The target is a bacterial addiction module toxin of the RelE/StbE family.

Target sequence: MRVFKNSWFQRFAKKEGITDEVLLEAVTRAEQGLIDADLGGGVIKQRIAKQGKGKSSGYRSIIIFKKGDKAFFVFGFPKNQRQNISEEELAAFKKLAKEVFKLSDELIVAAIANGTWIEVSIDE

Starting minibinder sequence: MKELEEIYEASKNVSPEHRMKLVFLIEMAKVLALAHGEDSPEARETLEKIRALRRQIAAEAAQ

Computed backbone of the complex, before any changes:
């Protein structure tokens, strides 16, 4: 399973103290079928938290997710900011997911090289 | 692409709903430009949607 974040999410995660380890753990839960909200069309919402602050400081992430393949973190927000996603917002997420899933591996490599996507991994 | 980075920075100061819409449109523009070319009709249409949303936000802030 390969995991990515866009440049907006990288800035969000850095500002909020959300580590790549937390992102990988959220994807691991999704692979096991533990999805906080399955929005359809390859779009999921997962709970994430600050390192060391799990219960009291929570965030939600919007992930374009294909089990056994790739996960793309595209947006995040504090849990107290939003409770529901509107139909219009959901349609937008699904449209984005459709386009992201069309990207060939070559285009994903190009996106990493130009900084559009950042691959999430825990390298020593 | 500088325009998109400026919009990301400005998104900190908009409502959570508008912020989500801006981020989606920007990401869509990037993906469409990657897939179809920066000058493609698909990418240009999405950039126009971003500009329209920014005008709407500015108009709402002026009320």
């Amino acid at each position: 399973m390969r995991v990515f974040k866009n440049s907006w999410f990288q800035r969000f995660a850095k500002k909020e103290g959300i580590t790549d380890e937390v992102l990988l753990e959220a994807v691991t839960r999704a692979e096991q079928g533990l999805i906080d909200a399955d929005l359809g069309g390859g779009v999921i919402k997962q709970r994430i938290a600050k390192q060391g602050k799990g219960k009291s400081s929570g965030y939600r992430s919007i992930i374009i997710f294909k089990k056994g393949d790739k996960a793309f973190f595209v947006f995040g927000f504090p849990k107290n900011q939003r409770q529901n996603i509107s139909e219009e917002e959901l349609a937008a997420f699904k449209k984005l997911a459709k386009e992201v899933f069309k990207l060939s591996d070559e285009l994903i490599v190009a996106a990493i090289a130009n900084g559009t996507w950042i691959e999430v991994s825990i390298d020593e | 692409m500088k325009e998109l980075e400026e919009i990301y920075e400005a998104s900190k100061n908009v409502s959570p709903e508008h912020r989500m819409k801006l981020v989606f449109l920007i990401e869509m523009a990037k993906v469409l430009a990657l897939a179809h070319g920066e000058d493609s009709p698909e990418a240009r249409e999405t950039l126009e949607k971003i500009r329209a949303l920014r005008r709407q936000i500015a108009a709402e802030a002026a009320q």

Nothing here rests on measurement; every structure and every outcome is a computed prediction.

## Trial 1: positions 20 and 34

What happens on changing the binder's methionine 20 to phenylalanine and leucine 34 to arginine, both in helix 2?

Result: The pair is predicted to weaken binding greatly, so the starting design remains the template, the best design so far. In it, Met20 lies against the target's Phe75, Arg82, Glu89 and Phe93, and Leu34 against the target's Leu103, Leu107 and Ala111. The variant cannot be placed reliably on the target. A rigid ring may fit poorly at 20, or a charge may be unwelcome among the leucines, but the two effects cannot be separated.

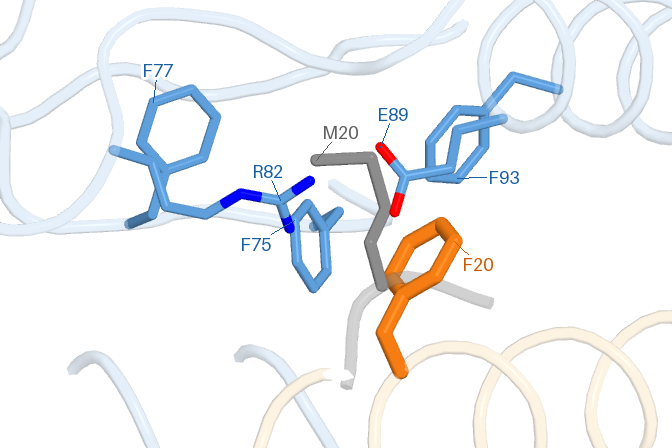
Methionine 20 to phenylalanine, with the old side chain gray, the new one orange, and target residues including Phe75 and Phe93 blue. The close-ups each come from a single predicted structure, whose polar contacts are dashed; the text follows the consensus of the predictions, so the two can differ.

## Trial 2: position 32

How does the binder fare with leucine 32 to lysine, in helix 2?

Result: Predicted binding is essentially unchanged, and the template stays. Leu32 touches the target's Glu99; lysine keeps that contact and adds a salt bridge to it. The attraction may only just repay the cost of drawing both charges away from water.

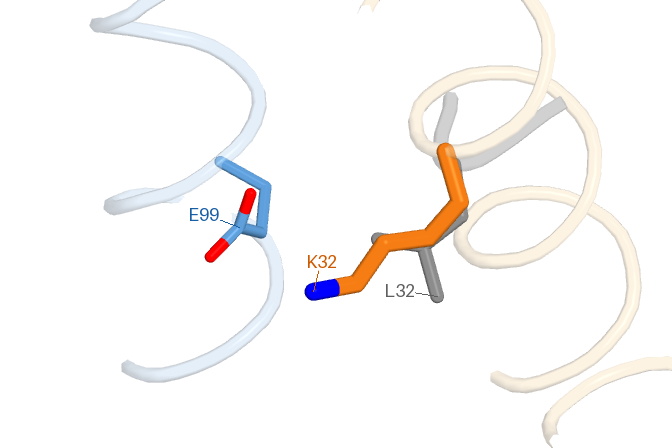
Leucine 32 to lysine, beside the target's Glu99.

## Trial 3: positions 21 and 28

What is the effect of lysine 21 to methionine with methionine 28 to valine, in the binder's second helix?

Result: This variant scores far below the template and is set aside. In the template, Lys21 forms a salt bridge with the target's Glu88, and Met28 reaches the target's Lys95, Leu96 and Glu99. Methionine cannot form that bridge, and valine is shorter and less suited to a helix. Either could matter, but there is no dependable bound structure to consult.

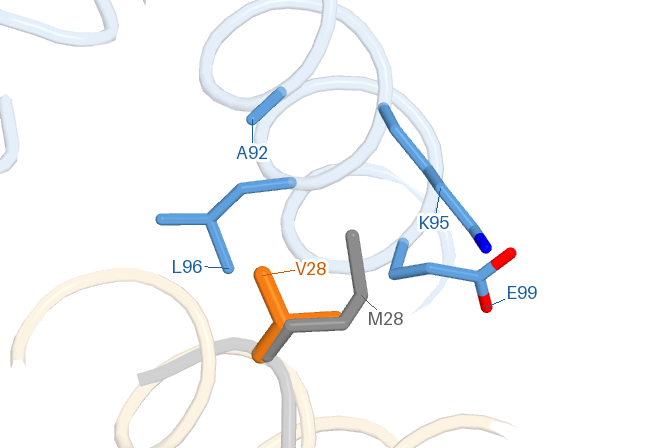
Methionine 28 to valine, near the target's Ala92, Lys95, Leu96 and Glu99.

## Trial 4: position 8

What does tyrosine 8 to glutamine do in the binder's first helix?

Result: It scores about level with the template and is not kept. Glutamine rests against the target's Trp8 as tyrosine does, although the binder's Glu5 loses its salt bridge to the target's Arg11. An aromatic ring seems dispensable here.

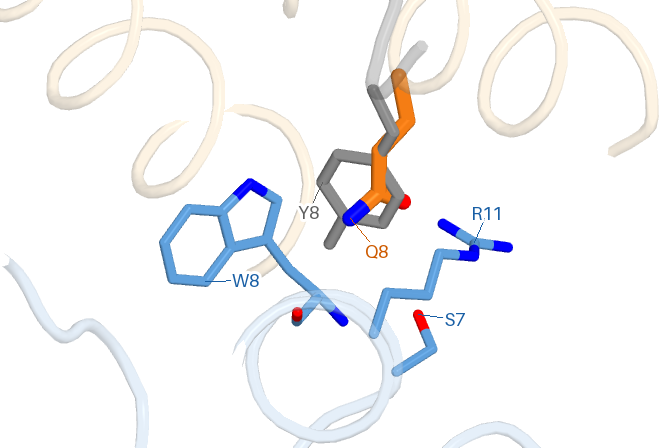
Tyrosine 8 to glutamine, with the target's Ser7, Trp8 and Arg11.

## Trial 5: positions 32 and 34

What follows from leucine 32 to asparagine and leucine 34 to serine, in the binder's helix 2?

Result: The design is predicted to bind much more weakly, and the template stands. Leu32 normally meets the target's Glu99, and Leu34 the target's nonpolar Leu103, Leu107 and Ala111; the variant finds no convincing bound position. Since position 32 tolerates lysine, suspicion falls on the loss of Leu34, though asparagine may also unsettle the helix.

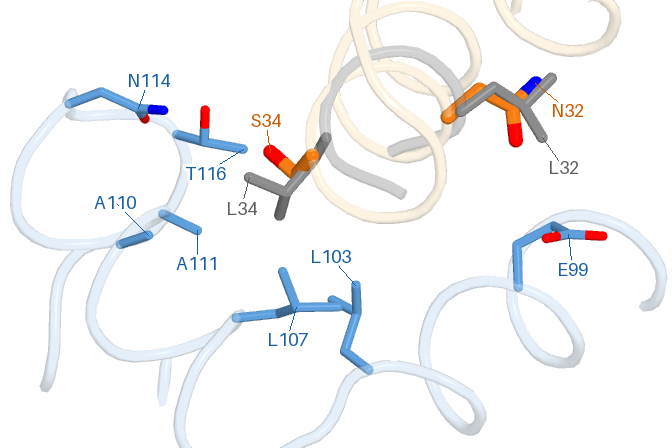
Leucine 32 to asparagine and leucine 34 to serine, with target residues including Glu99, Leu103, Leu107 and Ala111.

## Trial 6: positions 17 and 27

How do glutamate 17 to aspartate and glutamate 27 to leucine, both in helix 2, affect the binder?

Result: Together they leave predicted binding about the same, and neither is carried forward. Glu17 only grazes the target's Arg82 and Glu89, whereas Asp17 forms a salt bridge with the first but sits near the like charge of the second. Leu27 gives up a hydrogen bond to the target's Asn6 and adds contact with its Val74 and Trp117. Neighboring contacts shift too, and the gains and losses may cancel.

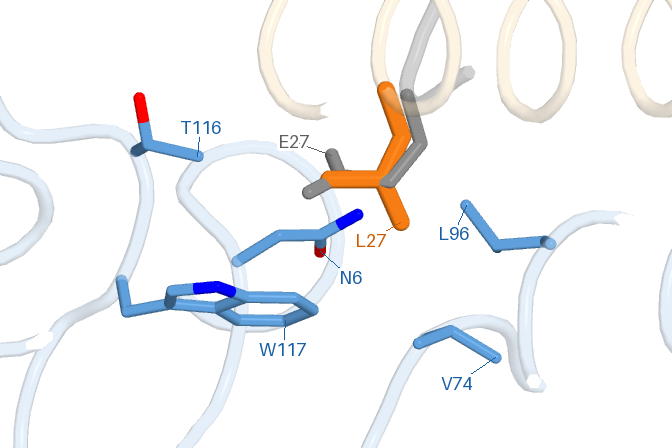
Glutamate 27 to leucine, among the target's Asn6, Val74, Leu96 and Trp117.

## Trial 7: position 49

What comes of lysine 49 to glutamate, in the binder's third helix?

Result: The substitution makes no appreciable difference to predicted binding, so the template is retained. Lys49 lies near the target's Lys95, another positive charge. Glutamate removes that pairing but makes no lasting target contact, which suggests that the repulsion matters little.

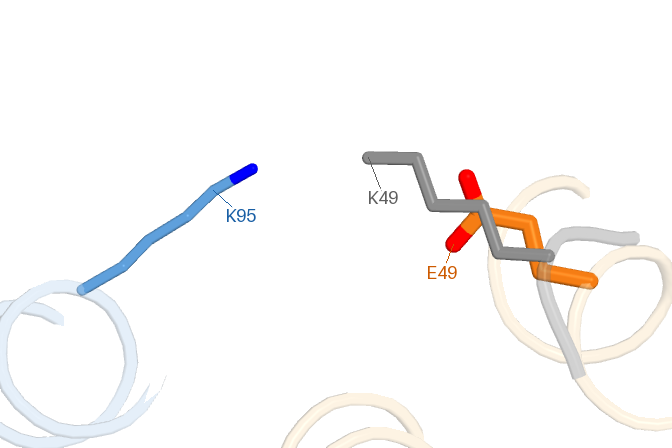
Lysine 49 to glutamate, shown with the target's Lys95.

## Trial 8: positions 5 and 20

What if the binder takes glutamate 5 to glutamine in helix 1 and methionine 20 to glutamine in helix 2?

Result: The combination is predicted to diminish binding and is dropped. Glutamine lacks the charge behind Glu5's salt bridge to the target's Arg11, and at 20 it brings a polar amide to a position facing the target's Phe75 and Phe93. The new contacts are uncertain. Trial 4 loses the same bridge at no evident cost, so losing Met20 is the likelier cause.

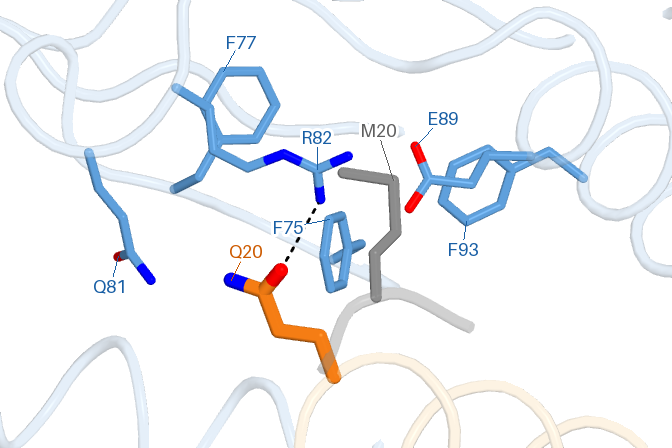
Methionine 20 to glutamine, with target residues including Phe75, Arg82, Glu89 and Phe93.

## Trial 9: positions 31 and 35

How does the binder respond to valine 31 to phenylalanine and alanine 35 to isoleucine, a turn apart in helix 2?

Result: It scores far below the template, which stays in place. Val31 sits against the target's Glu99 and Leu103, while Ala35 just brushes the target's Leu103 and Leu107. Enlarging both may crowd the facing target helix, although no trustworthy model of the complex emerges to confirm this.

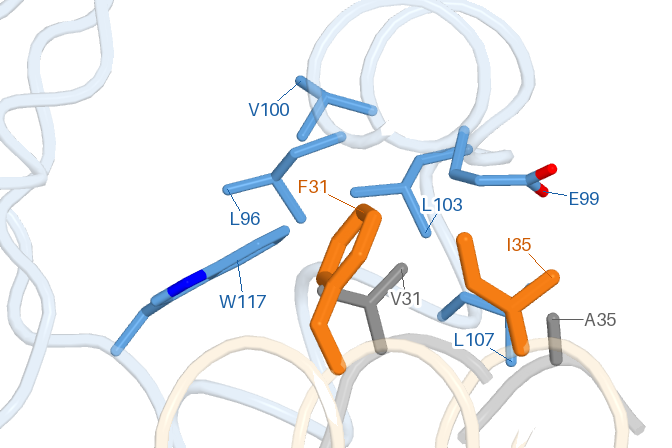
Valine 31 to phenylalanine and alanine 35 to isoleucine, with the target's Glu99, Val100, Leu103 and Leu107.

## Trial 10: position 27

What does glutamate 27 to tryptophan do in the binder's helix 2?

Result: This substitution is predicted to weaken binding sharply and is not adopted. Glu27 hydrogen-bonds to the target's Asn6 and touches its Leu96; with tryptophan, the binder has no well-defined placement. Leucine is tolerated in trial 6 without that hydrogen bond, so excess bulk is the more plausible explanation.

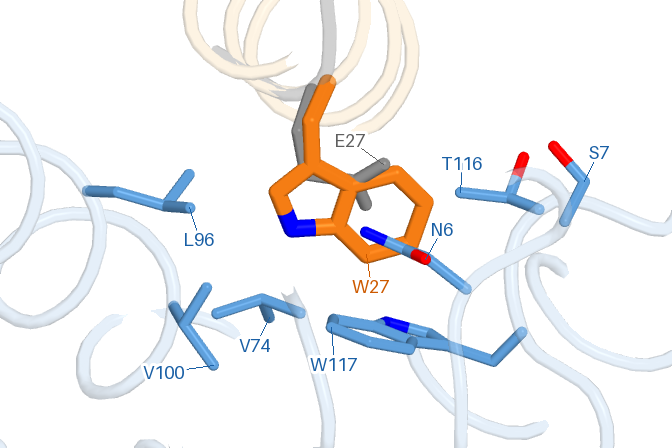
Glutamate 27 to tryptophan, amid the target's Asn6, Val74, Leu96 and Trp117.

## Trial 11: position 12

What is the effect of lysine 12 to phenylalanine, in the binder's helix 1?

Result: It is predicted to strengthen binding greatly, and the variant becomes the template. Lys12 has no persistent partner, but phenylalanine nestles among the target's Trp8, Arg11, Phe12 and Lys15. Aromatic rings and the hydrocarbon stems of basic side chains probably make a good seat for it. The binder's Glu9 also gains a salt bridge to the target's Lys15.

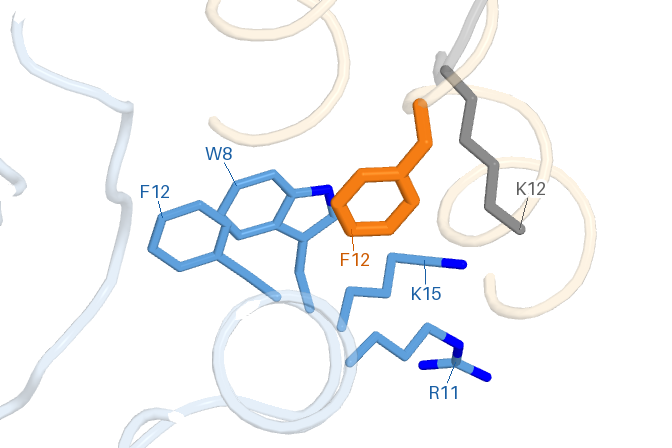
Lysine 12 to phenylalanine, with the target's Trp8, Arg11, Phe12 and Lys15.

## Trial 12: position 12 again

What happens on changing the binder's new phenylalanine 12 to tyrosine?

Result: The variant is predicted to bind more weakly, so the template keeps phenylalanine. Tyrosine still touches the target's Trp8 and Lys15 and hydrogen-bonds to the backbone of the target's Phe12, but loses close packing with that residue and Arg11. The binder's Glu9 also loses its bridge to Lys15. Accommodating the hydroxyl seems to cost more than its hydrogen bond returns.

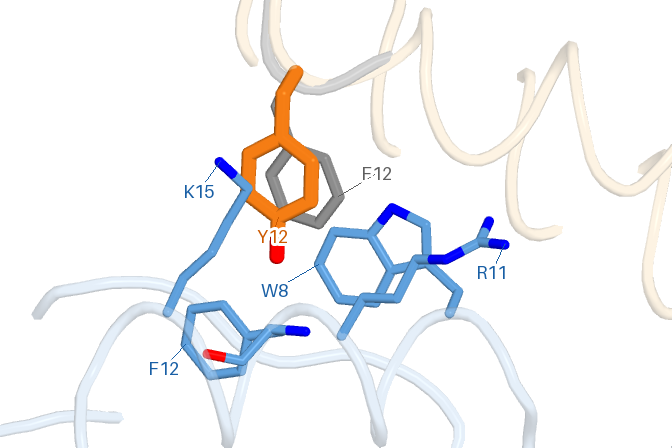
Phenylalanine 12 to tyrosine, beside the target's Trp8, Arg11, Phe12 and Lys15.

## Trial 13: positions 24 and 35

What follows from phenylalanine 24 to arginine with alanine 35 to leucine, in the binder's helix 2?

Result: The pair is predicted to boost binding, and both join the template. Phe24 contacts the target's Ala92 and Leu96, whereas arginine contacts Ala92 and Phe93. Leu35 reaches the target's Glu99, Lys102 and Leu103, covering surface that alanine hardly meets. The binder's Glu27 and Val31 also gain contacts, while its Leu34 leaves the target's Leu107. Broader packing may explain the gain, but neither substitution is tested alone.

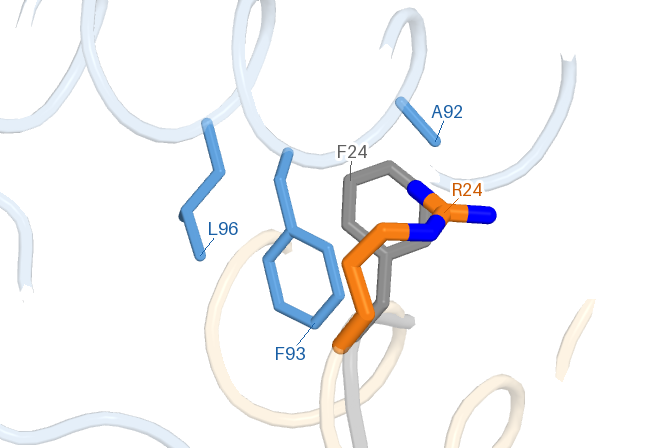
Phenylalanine 24 to arginine, near the target's Ala92, Phe93 and Leu96.

## Trial 14: position 27 again

How does the binder fare with glutamate 27 to threonine, in helix 2?

Result: It is predicted to bind more tightly, and threonine enters the template. Like glutamate, Thr27 hydrogen-bonds to the target's Asn6 and touches its Leu96 and Trp117. A small, uncharged side chain that keeps the bond probably suits this confined, largely nonpolar site. Among other shifts, the binder's Met20 trades the target's Arg82 for Ile62 and Gln83, and the binder's Arg24 meets the target's Glu89, while hydrogen bonds to the target's Ser7 and Gln81 disappear.

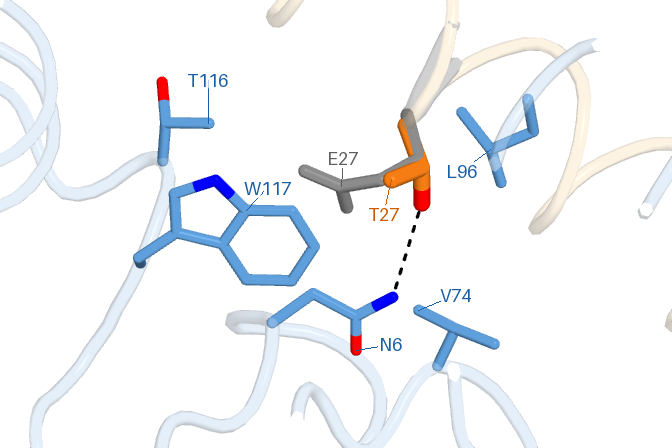
Glutamate 27 to threonine, among the target's Asn6, Val74, Leu96 and Trp117.

## Trial 15: position 23

What comes of valine 23 to isoleucine, in the binder's helix 2?

Result: Isoleucine scores below the template, so valine stays. Both side chains lie against the target's Trp8 and Phe75, and the contacts do not explain the difference. There may be too little room for an extra carbon.

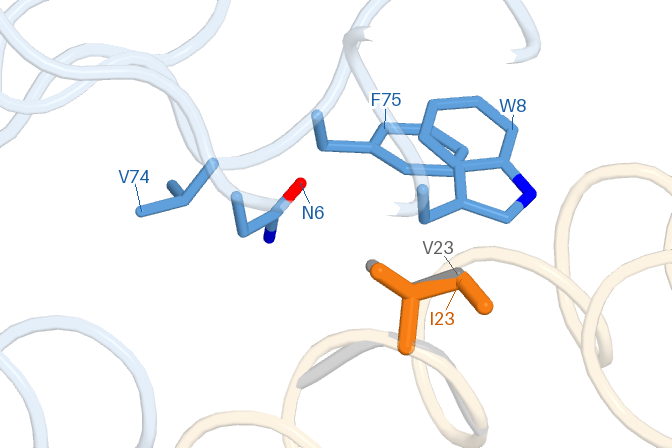
Valine 23 to isoleucine, with the target's Asn6, Trp8, Val74 and Phe75.

## Trial 16: position 19

What does arginine 19 to proline do, early in the binder's helix 2?

Result: Proline is predicted to diminish binding severely, and the template is unchanged. Arg19 rests on the target's Trp8 and Phe75, but proline reaches only Phe75. The binder's Glu5 loses its bridge to the target's Arg11, and the binder's Arg24 parts from the target's Glu89. Proline is short and constrains the backbone, so it may disturb the helix as well as uncover Trp8.

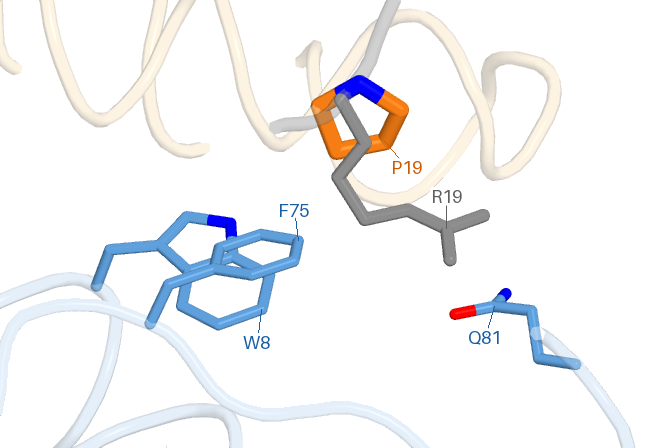
Arginine 19 to proline, near the target's Trp8, Phe75 and Gln81.

## The overall best design

The best design is the template from trial 14, which scores far above the start and has a confidently predicted interface. It carries lysine 12 to phenylalanine, phenylalanine 24 to arginine, glutamate 27 to threonine and alanine 35 to leucine.

Final sequence: MKELEEIYEASFNVSPEHRMKLVRLITMAKVLALLHGEDSPEARETLEKIRALRRQIAAEAAQ

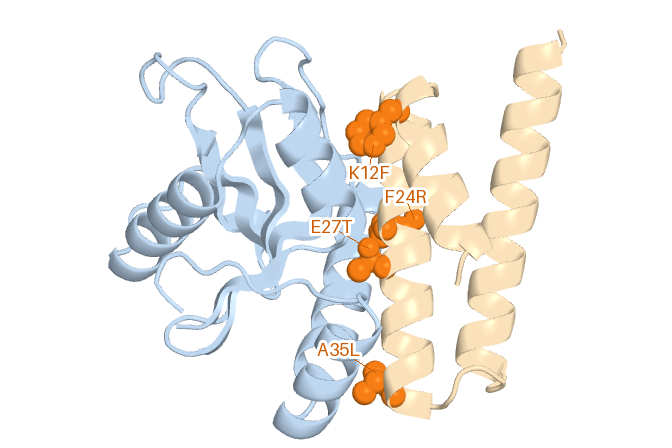
The whole final complex, with the target pale blue, the binder pale orange and the side chains that differ from the start as orange spheres.

## What does this target want from a binder?

The predictions favor a largely nonpolar face on binder helix 2, supported by an aromatic anchor on helix 1. The clearest preference is for phenylalanine at binder position 12, ahead of tyrosine or lysine, beside the target's Trp8 and Phe12. The binder's Arg19 and Val23 cover the target's Trp8 and Phe75, and position 27 does best with a small hydrogen-bonding threonine facing the target's Asn6.

Paired substitutions give less direct support for flexible methionines at binder positions 20 and 28, compact valine at 31, leucine at 34, and arginine at 24 together with leucine at 35. Positions 8, 32 and 49 tolerate the single substitutions tried, and adding a salt bridge or removing a like charge at these edges brings no predicted gain.

The predictions disfavor proline at 19, isoleucine at 23 and tryptophan at 27, along with combinations that put polar side chains at 20 or 34 or enlarge 31 and 35 together.